# Mutating a nanobody against a Pseudogymnoascus hydrophobin

The target is a hydrophobin from an unclassified Pseudogymnoascus, possibly a single domain of it: MRTSIILAAVALLTPSLAAYTCPSSLGPLNTPKCCVGYSEIDCTDPSEAPKNFSDFLRLCGEANGKDPNCCLVLPGTNSVADCRPAPVTLD

The starting binder is a 117-residue nanobody: QVQLQESGGGLVQAGGSLRLSCAASGSTISTYIMGWYRQAPGKQRELVAVIKDDKPTYADSVKGRFTISRDNAKNTVYLQMDSLRPEDTAVYYCNALSRGVVVEEYWGQGTQVTVSS

On the target, the site has a largely nonpolar stretch from Leu72 to Thr77, a patch formed by helical Leu26 and loop residues Pro28 and Leu29, and a charged region where Glu40 lies near the strand carrying Ala81, Asp82 and Arg84. The binder's framework and CDR2 cover the nonpolar stretch, CDR2 also reaches the acidic residues, and CDR3 meets Arg84 and the Pro28 patch.

All structures and binding outcomes here come from a prediction model, not from measurements. Each round mutates the best design so far, called the template, and is compared with it. Numbering is sequential along each chain, not by an antibody scheme.

## Round 1: Leu97→His and Arg99→Ile

In the binder's CDR3, Leu97 rests on the target's Pro28, while Arg99 only grazes its Arg84. The pair brings a large predicted loss, and the starting design remains the template. No reliable pose emerges. Polar histidine may suit the proline ring less well than leucine does, though Ile99 could also contribute.

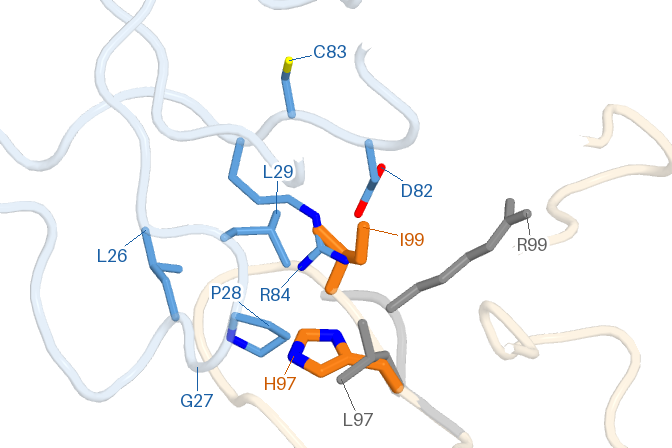
Leu97→His and Arg99→Ile overlaid on the template's pose near target Pro28 and Arg84, with old side chains gray, new ones orange and target residues blue. Only one of the repeated predictions is pictured each time, with dashes for its possible hydrogen bonds; some don't hold up in repeat predictions, and the text doesn't count them.

## Round 2: Tyr58→Phe and Ser98→Gln

Tyr58, in CDR2, brushes the target's Leu74 and Thr77, and Ser98, in CDR3, makes a backbone hydrogen bond to its Arg84. Predicted binding falls sharply, so both mutations are dropped. With no dependable pose, the missing tyrosine hydroxyl cannot be separated from the longer side chain at 98.

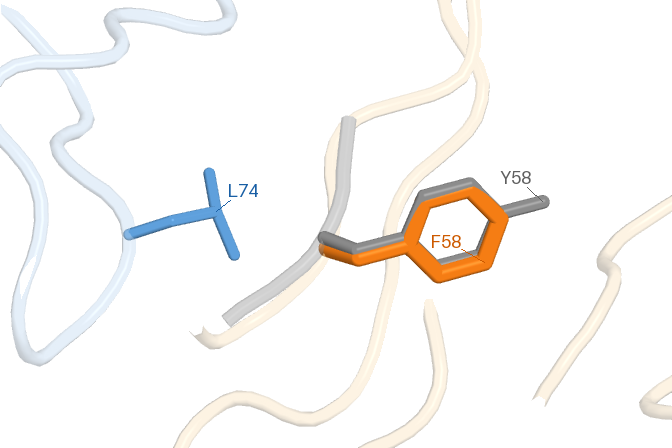
Tyr58→Phe overlaid on the template's pose beside target Leu74.

## Round 3: Thr57→Asn and Arg99→Thr

CDR2's Thr57 lies against the target's Leu74, and Arg99 sits at the edge of its Arg84. The result is a predicted gain, and both mutations enter the template.

Asn57 keeps Leu74 and reaches the target's Ala81, which the binder's Val50 no longer touches. Thr99 still only skims Arg84, but the binder's Leu97 now also meets target Leu29. Removing a positive charge beside Arg84 may ease repulsion, and asparagine may fit its spot better. Neither mutation can be credited alone.

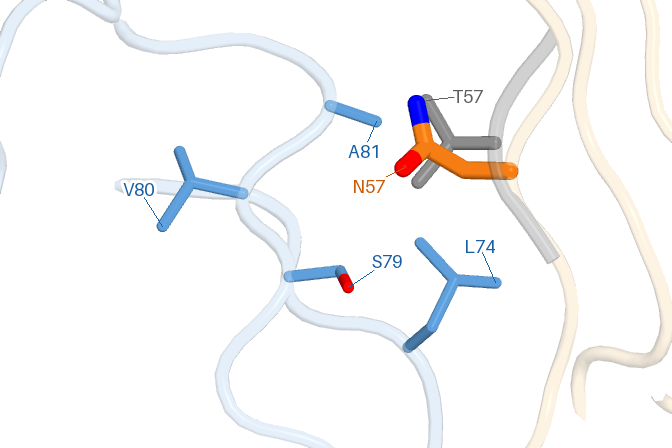
Thr57→Asn beside target Leu74, Ser79 and Ala81.

## Round 4: Ser98→Leu and Gly100→Ser

Both of these CDR3 residues make backbone hydrogen bonds to the target's Arg84. Predicted binding is essentially unchanged, and the template stays.

Leu98 has no lasting contact, while Ser100 keeps its bond. The binder's Thr99 now touches target Leu29 and hydrogen-bonds to Asp82 and Arg84, but its Asn57 and Leu97 let go of Ala81 and Leu29, respectively. The rearrangements seem to cancel out.

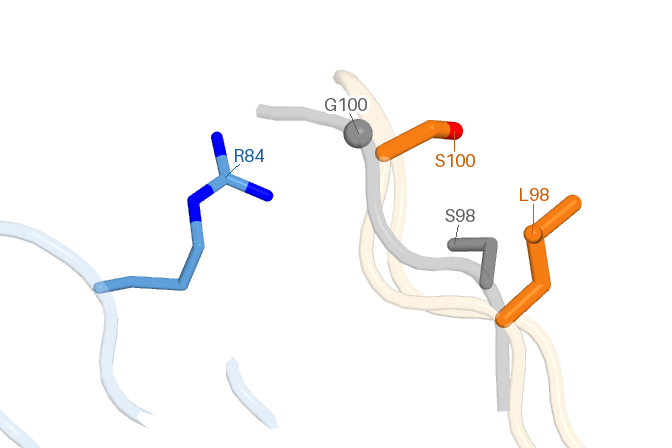
Ser98→Leu and Gly100→Ser near target Arg84.

## Round 5: Tyr58→Glu and Leu97→Asn

Tyr58 lightly touches the target's Leu74 and Thr77, and Leu97 covers its Pro28 and Leu29. A large predicted loss rules the pair out. The model finds no convincing pose, plausibly because both mutations put strongly polar groups beside nonpolar target residues.

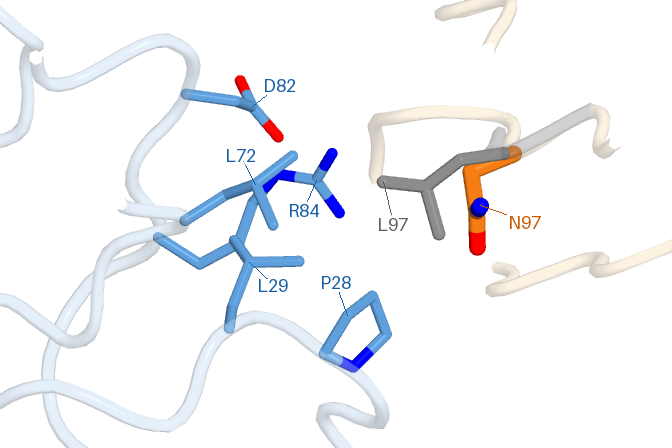
Leu97→Asn overlaid on the template's pose near target Pro28 and Leu29.

## Round 6: Asn57→Gly and Val103→Thr

Asn57 contacts the target's Leu74 and Ala81, while CDR3's Val103 leans on its Leu26 and Arg84. The template is kept, as this variant suffers a large predicted loss. Its pose is uncertain. Glycine removes a packing side chain and threonine swaps a methyl for a hydroxyl, so either could weaken the fit.

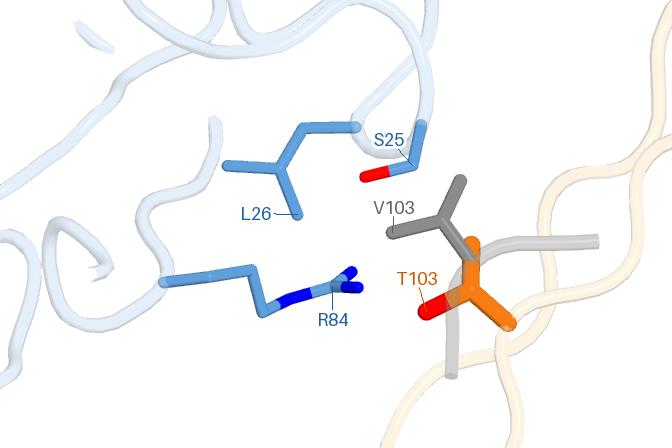
Val103→Thr overlaid on the template's pose near target Leu26 and Arg84.

## Round 7: Ser98→Thr and Glu105→Gln

In CDR3, Ser98 has its backbone bond to the target's Arg84, and Glu105 lies on its Pro28. Together the mutations yield a predicted gain and are carried forward.

Thr98 and Gln105 preserve those contacts, and the binder's Thr99 adds a backbone hydrogen bond to Arg84. Branched threonine may steady the loop, while neutral glutamine may sit more comfortably than a carboxylate against proline. Their separate shares are unknown.

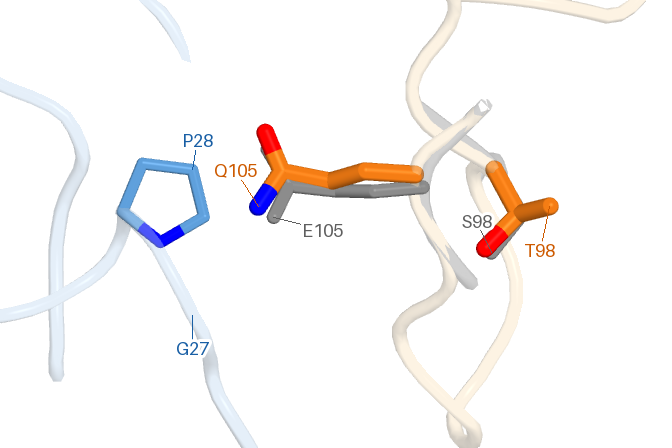
Ser98→Thr and Glu105→Gln near target Gly27 and Pro28.

## Round 8: Asn57→Pro and Tyr58→His

These CDR2 neighbors both face the target's Leu74, with Asn57 also on Ala81 and Tyr58 skimming Thr77. The model predicts a large loss, and neither is retained.

Both new residues merely graze Leu74. Farther along the binder, Ala59 loses its packing on target Pro75, and Asp60 loses its backbone-to-backbone hydrogen bond with that residue. Proline restricts the backbone and may displace the whole segment.

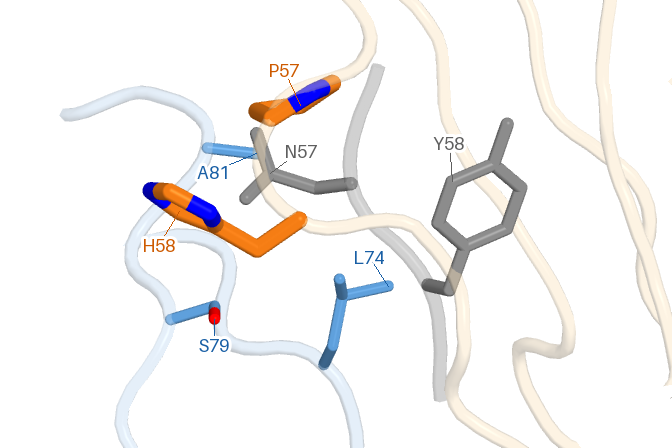
Asn57→Pro and Tyr58→His near target Leu74 and Ala81.

## Round 9: Tyr58→Leu and Val103→His

Tyr58 is marginal to the target's Leu74 and Thr77, whereas Val103 sits against its Leu26 and Arg84. The outcome is a large predicted loss, leaving the template in place.

Leu58 stays marginal. His103 keeps valine's partners, adds target Leu29 and hydrogen-bonds to Arg84, but the binder's Leu97 loses Leu29 and Thr98 loses its Arg84 bond. The larger ring may make its contacts at its neighbors' expense.

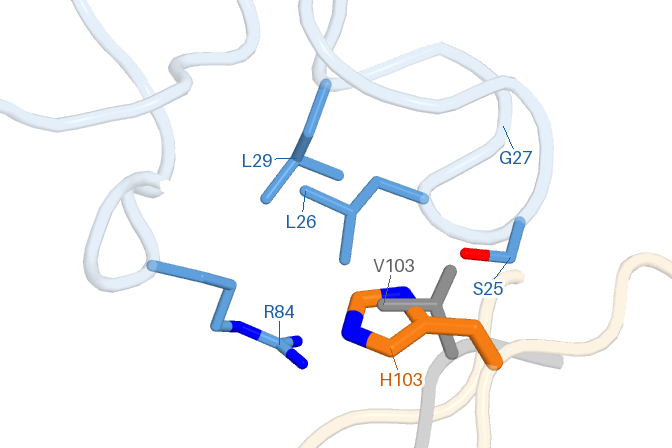
Val103→His among target Leu26, Leu29 and Arg84.

## Round 10: Lys52→His and Tyr58→Leu

CDR2's Lys52 forms salt bridges with the target's Glu40 and Asp82, and Tyr58 brushes its Leu74 and Thr77. Predicted binding drops steeply, and the pair is discarded.

His52 holds no stable contact, while Leu58 keeps the light touch of tyrosine. Shorter and mostly neutral, histidine probably cannot replace lysine between the acids. However, Leu58 also appears in the previous loss and may share responsibility.

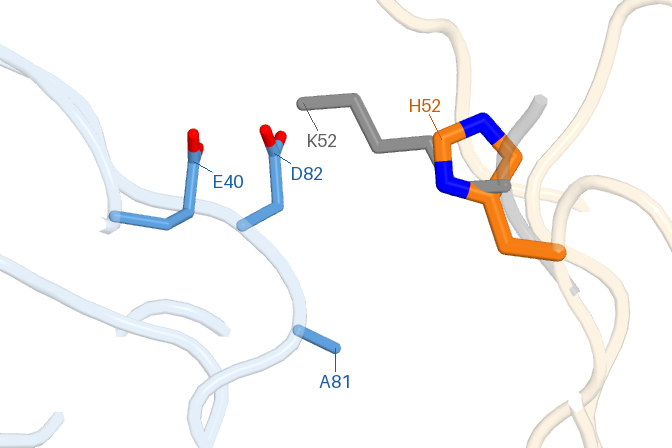
Lys52→His near target Glu40 and Asp82.

## Round 11: Gly100→Asp and Val103→Arg

Gly100 makes a backbone bond to the target's Arg84, and Val103 touches its Leu26 and Arg84. This time there is a plain predicted loss, so the template stands.

Asp100 makes no persistent contact. Arg103 packs against target Leu26, Leu29 and Arg84, forms a salt bridge with Asp82 and bonds backbone to backbone with Ser25. Yet it brings positive charge close to Arg84, the binder's Thr98 and Thr99 lose their bonds to that residue, and Leu97 leaves Leu29. The new contacts apparently cannot make up for these costs.

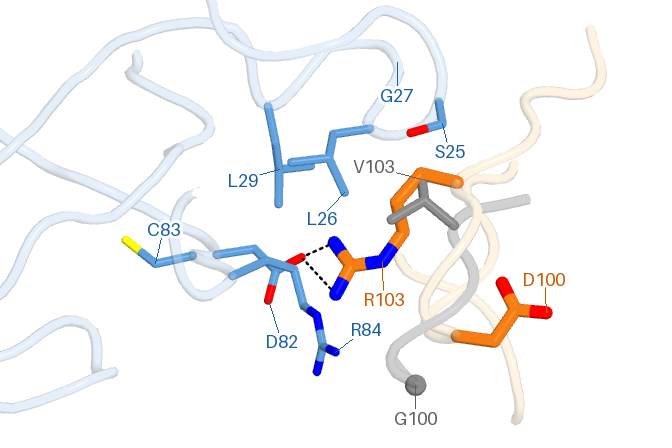
Gly100→Asp and Val103→Arg near target Ser25, Leu26, Asp82 and Arg84.

## Round 12: Asn57→Asp and Gln105→Glu

Asn57 lies on the target's Leu74 and Ala81, and Gln105 on its Pro28. Turning both amides into acids produces a large predicted loss, and the amides stay.

Asp57 keeps only Leu74, while Glu105, the starting residue, still meets Pro28. The binder's Leu97 loses target Leu29, and Thr99 loses its Arg84 bond. Since the shapes hardly change, charge against nonpolar surface is the likely problem.

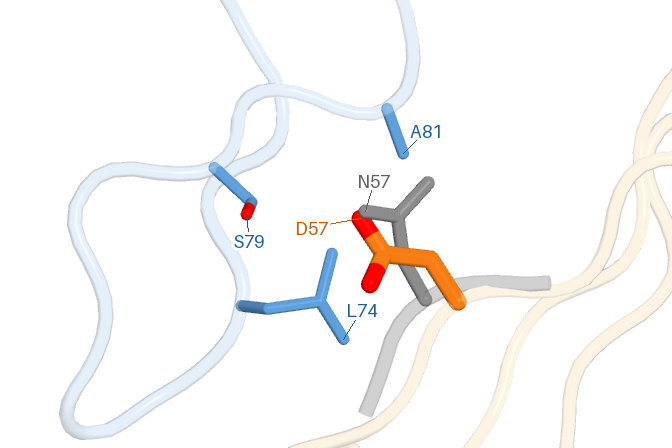
Asn57→Asp beside target Leu74 and Ala81.

## Round 13: Asn57→Asp and Leu97→Val

Asn57 spans the target's Leu74 and Ala81, and Leu97 spans its Pro28 and Leu29. Again the predicted loss is large, and the template is unchanged. No trustworthy pose appears. Valine may be too short to cover the patch, but Asp57 already accompanies one large loss and could explain this one too.

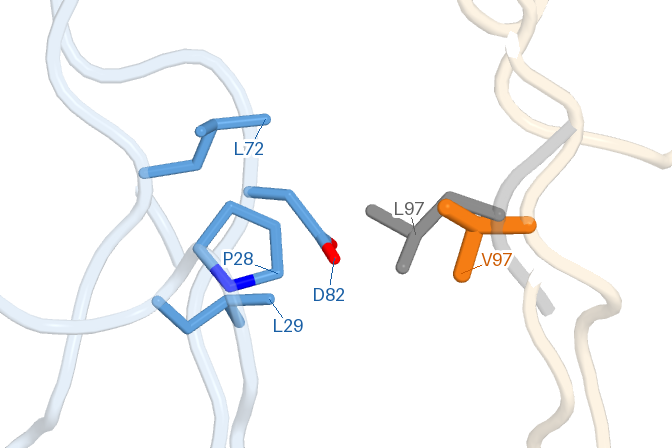
Leu97→Val overlaid on the template's pose near target Pro28 and Leu29.

## Round 14: Lys52→Tyr and Asn57→Ala

Lys52 pairs with the target's Glu40 and Asp82, and Asn57 touches its Leu74 and Ala81. The variant is set aside after a large predicted loss. The model cannot place it confidently. Tyrosine offers the acids no positive charge, and alanine probably has too little reach to replace asparagine.

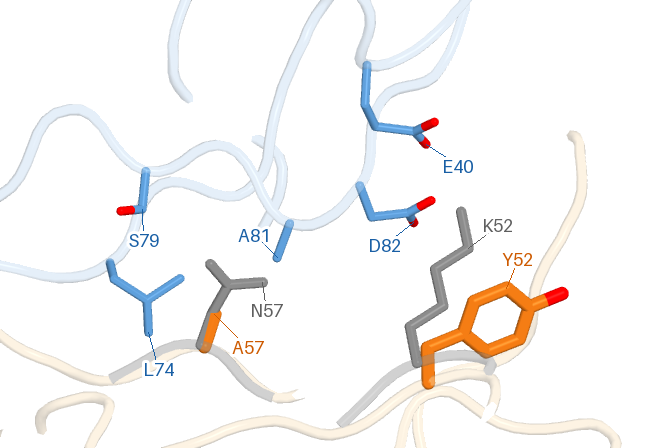
Lys52→Tyr and Asn57→Ala overlaid on the template's pose near target Glu40, Leu74, Ala81 and Asp82.

## Round 15: Lys52→Ser and Asn57→Val

The same CDR2 positions change, with Lys52 on the target's acidic pair and Asn57 on its Leu74 and Ala81. A large predicted loss follows, and the template holds. There is no settled pose. Valine resembles the starting threonine in shape, so the loss of lysine's charge and length is the more obvious suspect.

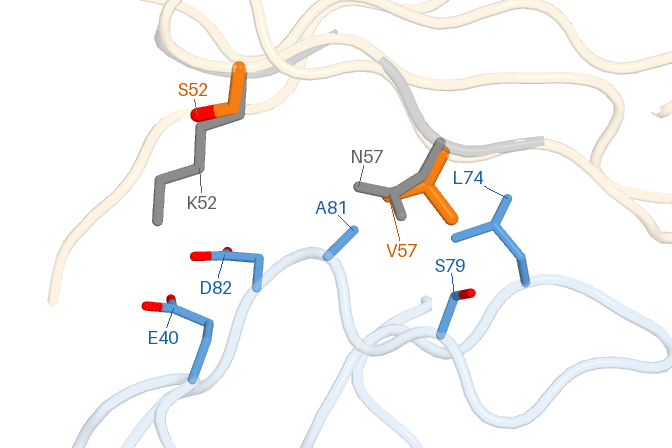
Lys52→Ser and Asn57→Val overlaid on the template's pose near target Glu40, Leu74, Ala81 and Asp82.

## Round 16: Lys52→His and Tyr58→Ile

Lys52 bridges the target's Glu40 and Asp82, while Tyr58 skims its Leu74 and Thr77. Neither mutation is kept, because the predicted loss is large. The pose is unresolved, but the result echoes round 10 and again suggests that histidine cannot stand in for lysine, with position 58 a possible contributor.

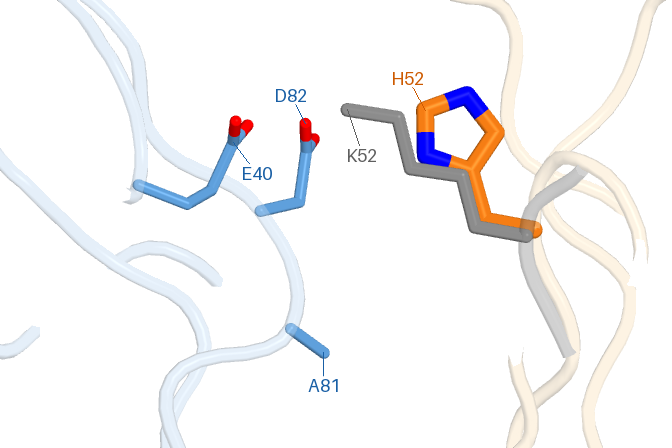
Lys52→His overlaid on the template's pose near target Glu40 and Asp82.

## Round 17: Tyr58→Gly and Leu97→Ile

Tyr58 lies at the fringe of the target's Leu74 and Thr77, and Leu97 rests on its Pro28 and Leu29. The prediction is a plain loss, and the template remains.

Gly58 is still peripheral, and Ile97 keeps Pro28 but misses Leu29. The binder's Asn57 loses target Ala81, while Lys52 adds packing on Asp82. Isoleucine's different branching may shorten its reach. The contacts do not explain why removing the side chain at 58 accompanies a milder loss than the other substitutions there.

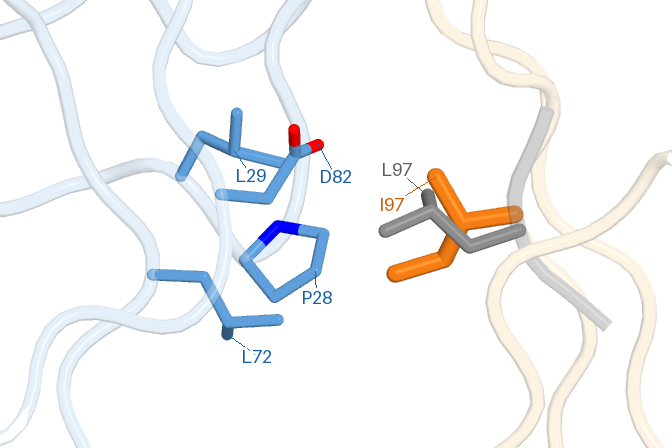
Leu97→Ile beside target Pro28 and Leu29.

## Round 18: Leu97→Lys and Gly100→Lys

Within CDR3, Leu97 covers the target's Pro28 and Leu29, and Gly100 bonds to its Arg84. The lysines bring a large predicted loss and are not adopted. No credible pose results. One puts charge on a nonpolar patch and the other may repel Arg84.

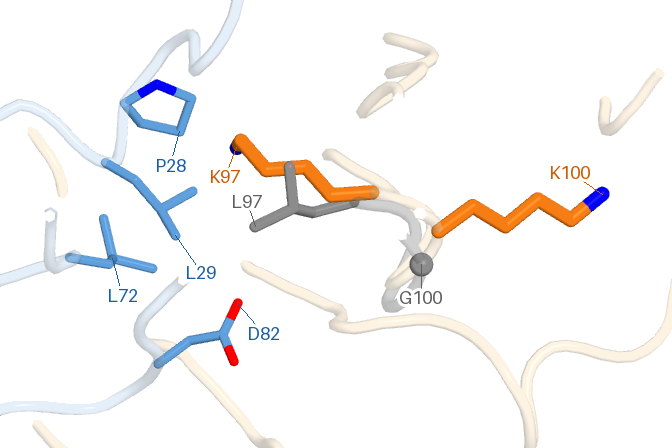
Leu97→Lys and Gly100→Lys overlaid on the template's pose near target Pro28, Leu29 and Asp82.

## Round 19: Val50→Ala and Gln105→Asn

CDR2's Val50 touches the target's Leu74, and CDR3's Gln105 touches its Pro28. Shortening both gives a large predicted loss, so the template is retained. The pose is unreliable, perhaps because the smaller side chains leave gaps in separate parts of the interface.

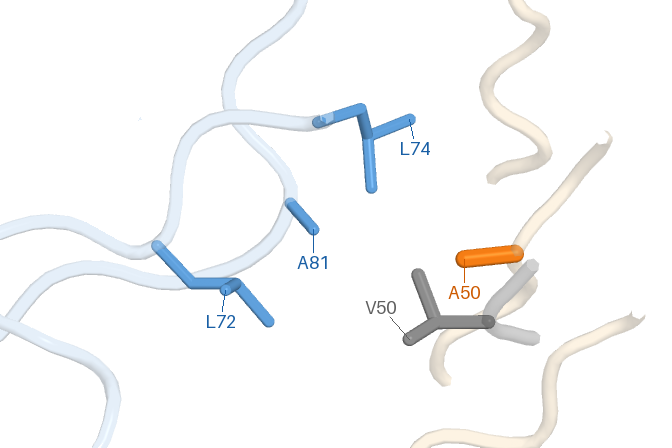
Val50→Ala near target Leu72, Leu74 and Ala81.

## The resulting design

The best design is the round 7 template, carrying Thr57→Asn, Ser98→Thr, Arg99→Thr and Glu105→Gln. It shows a large predicted gain over the start, and its interface is modelled with confidence.

Its sequence is: QVQLQESGGGLVQAGGSLRLSCAASGSTISTYIMGWYRQAPGKQRELVAVIKDDKPNYADSVKGRFTISRDNAKNTVYLQMDSLRPEDTAVYYCNALTTGVVVEQYWGQGTQVTVSS

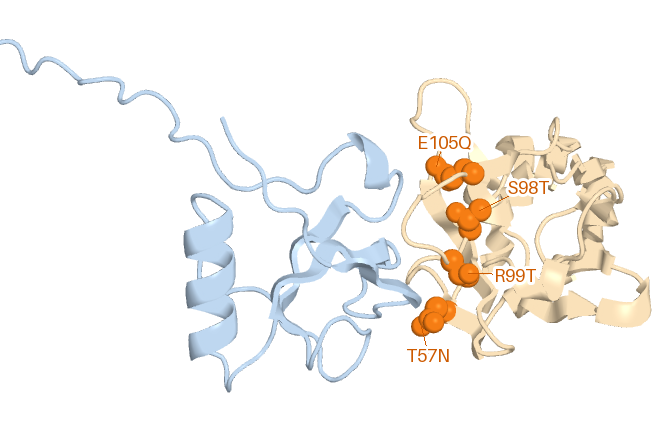
The final complex, with the target pale blue, the binder pale orange and side chains that differ from the start as orange spheres.

## What this target wants from a binder

Every round changes a pair of residues, so preferences at single positions are inferences.

On the target's nonpolar stretch, the predictions favor close, uncharged packing. The binder's Leu47, Val50, Asn57 and Ala59 cover Leu72, Leu74 and Pro75, and its Asp60 bonds backbone to backbone with Pro75. At the target's Glu40 and Asp82, they favor the long, positive side chain of binder Lys52, with Ile33 also resting on Asp82.

In CDR3, they favor Leu97 across the target's Pro28 and Leu29, compact Val103 on its Leu26 and neutral Gln105 on its Pro28. Small, uncharged residues at binder positions 98 to 100, here Thr, Thr and Gly, support backbone hydrogen bonds to target Arg84.

The predictions argue against removing the charge at binder position 52, placing acid or proline at 57, making 97 polar, charging 100 or enlarging 103. Tyr58 is also best left alone, since every variant replacing it shows a predicted loss, although its light contacts do not explain why. Extra contacts from one side chain are worth little in these models when its neighbors lose their hold on the target's Leu29 and Arg84.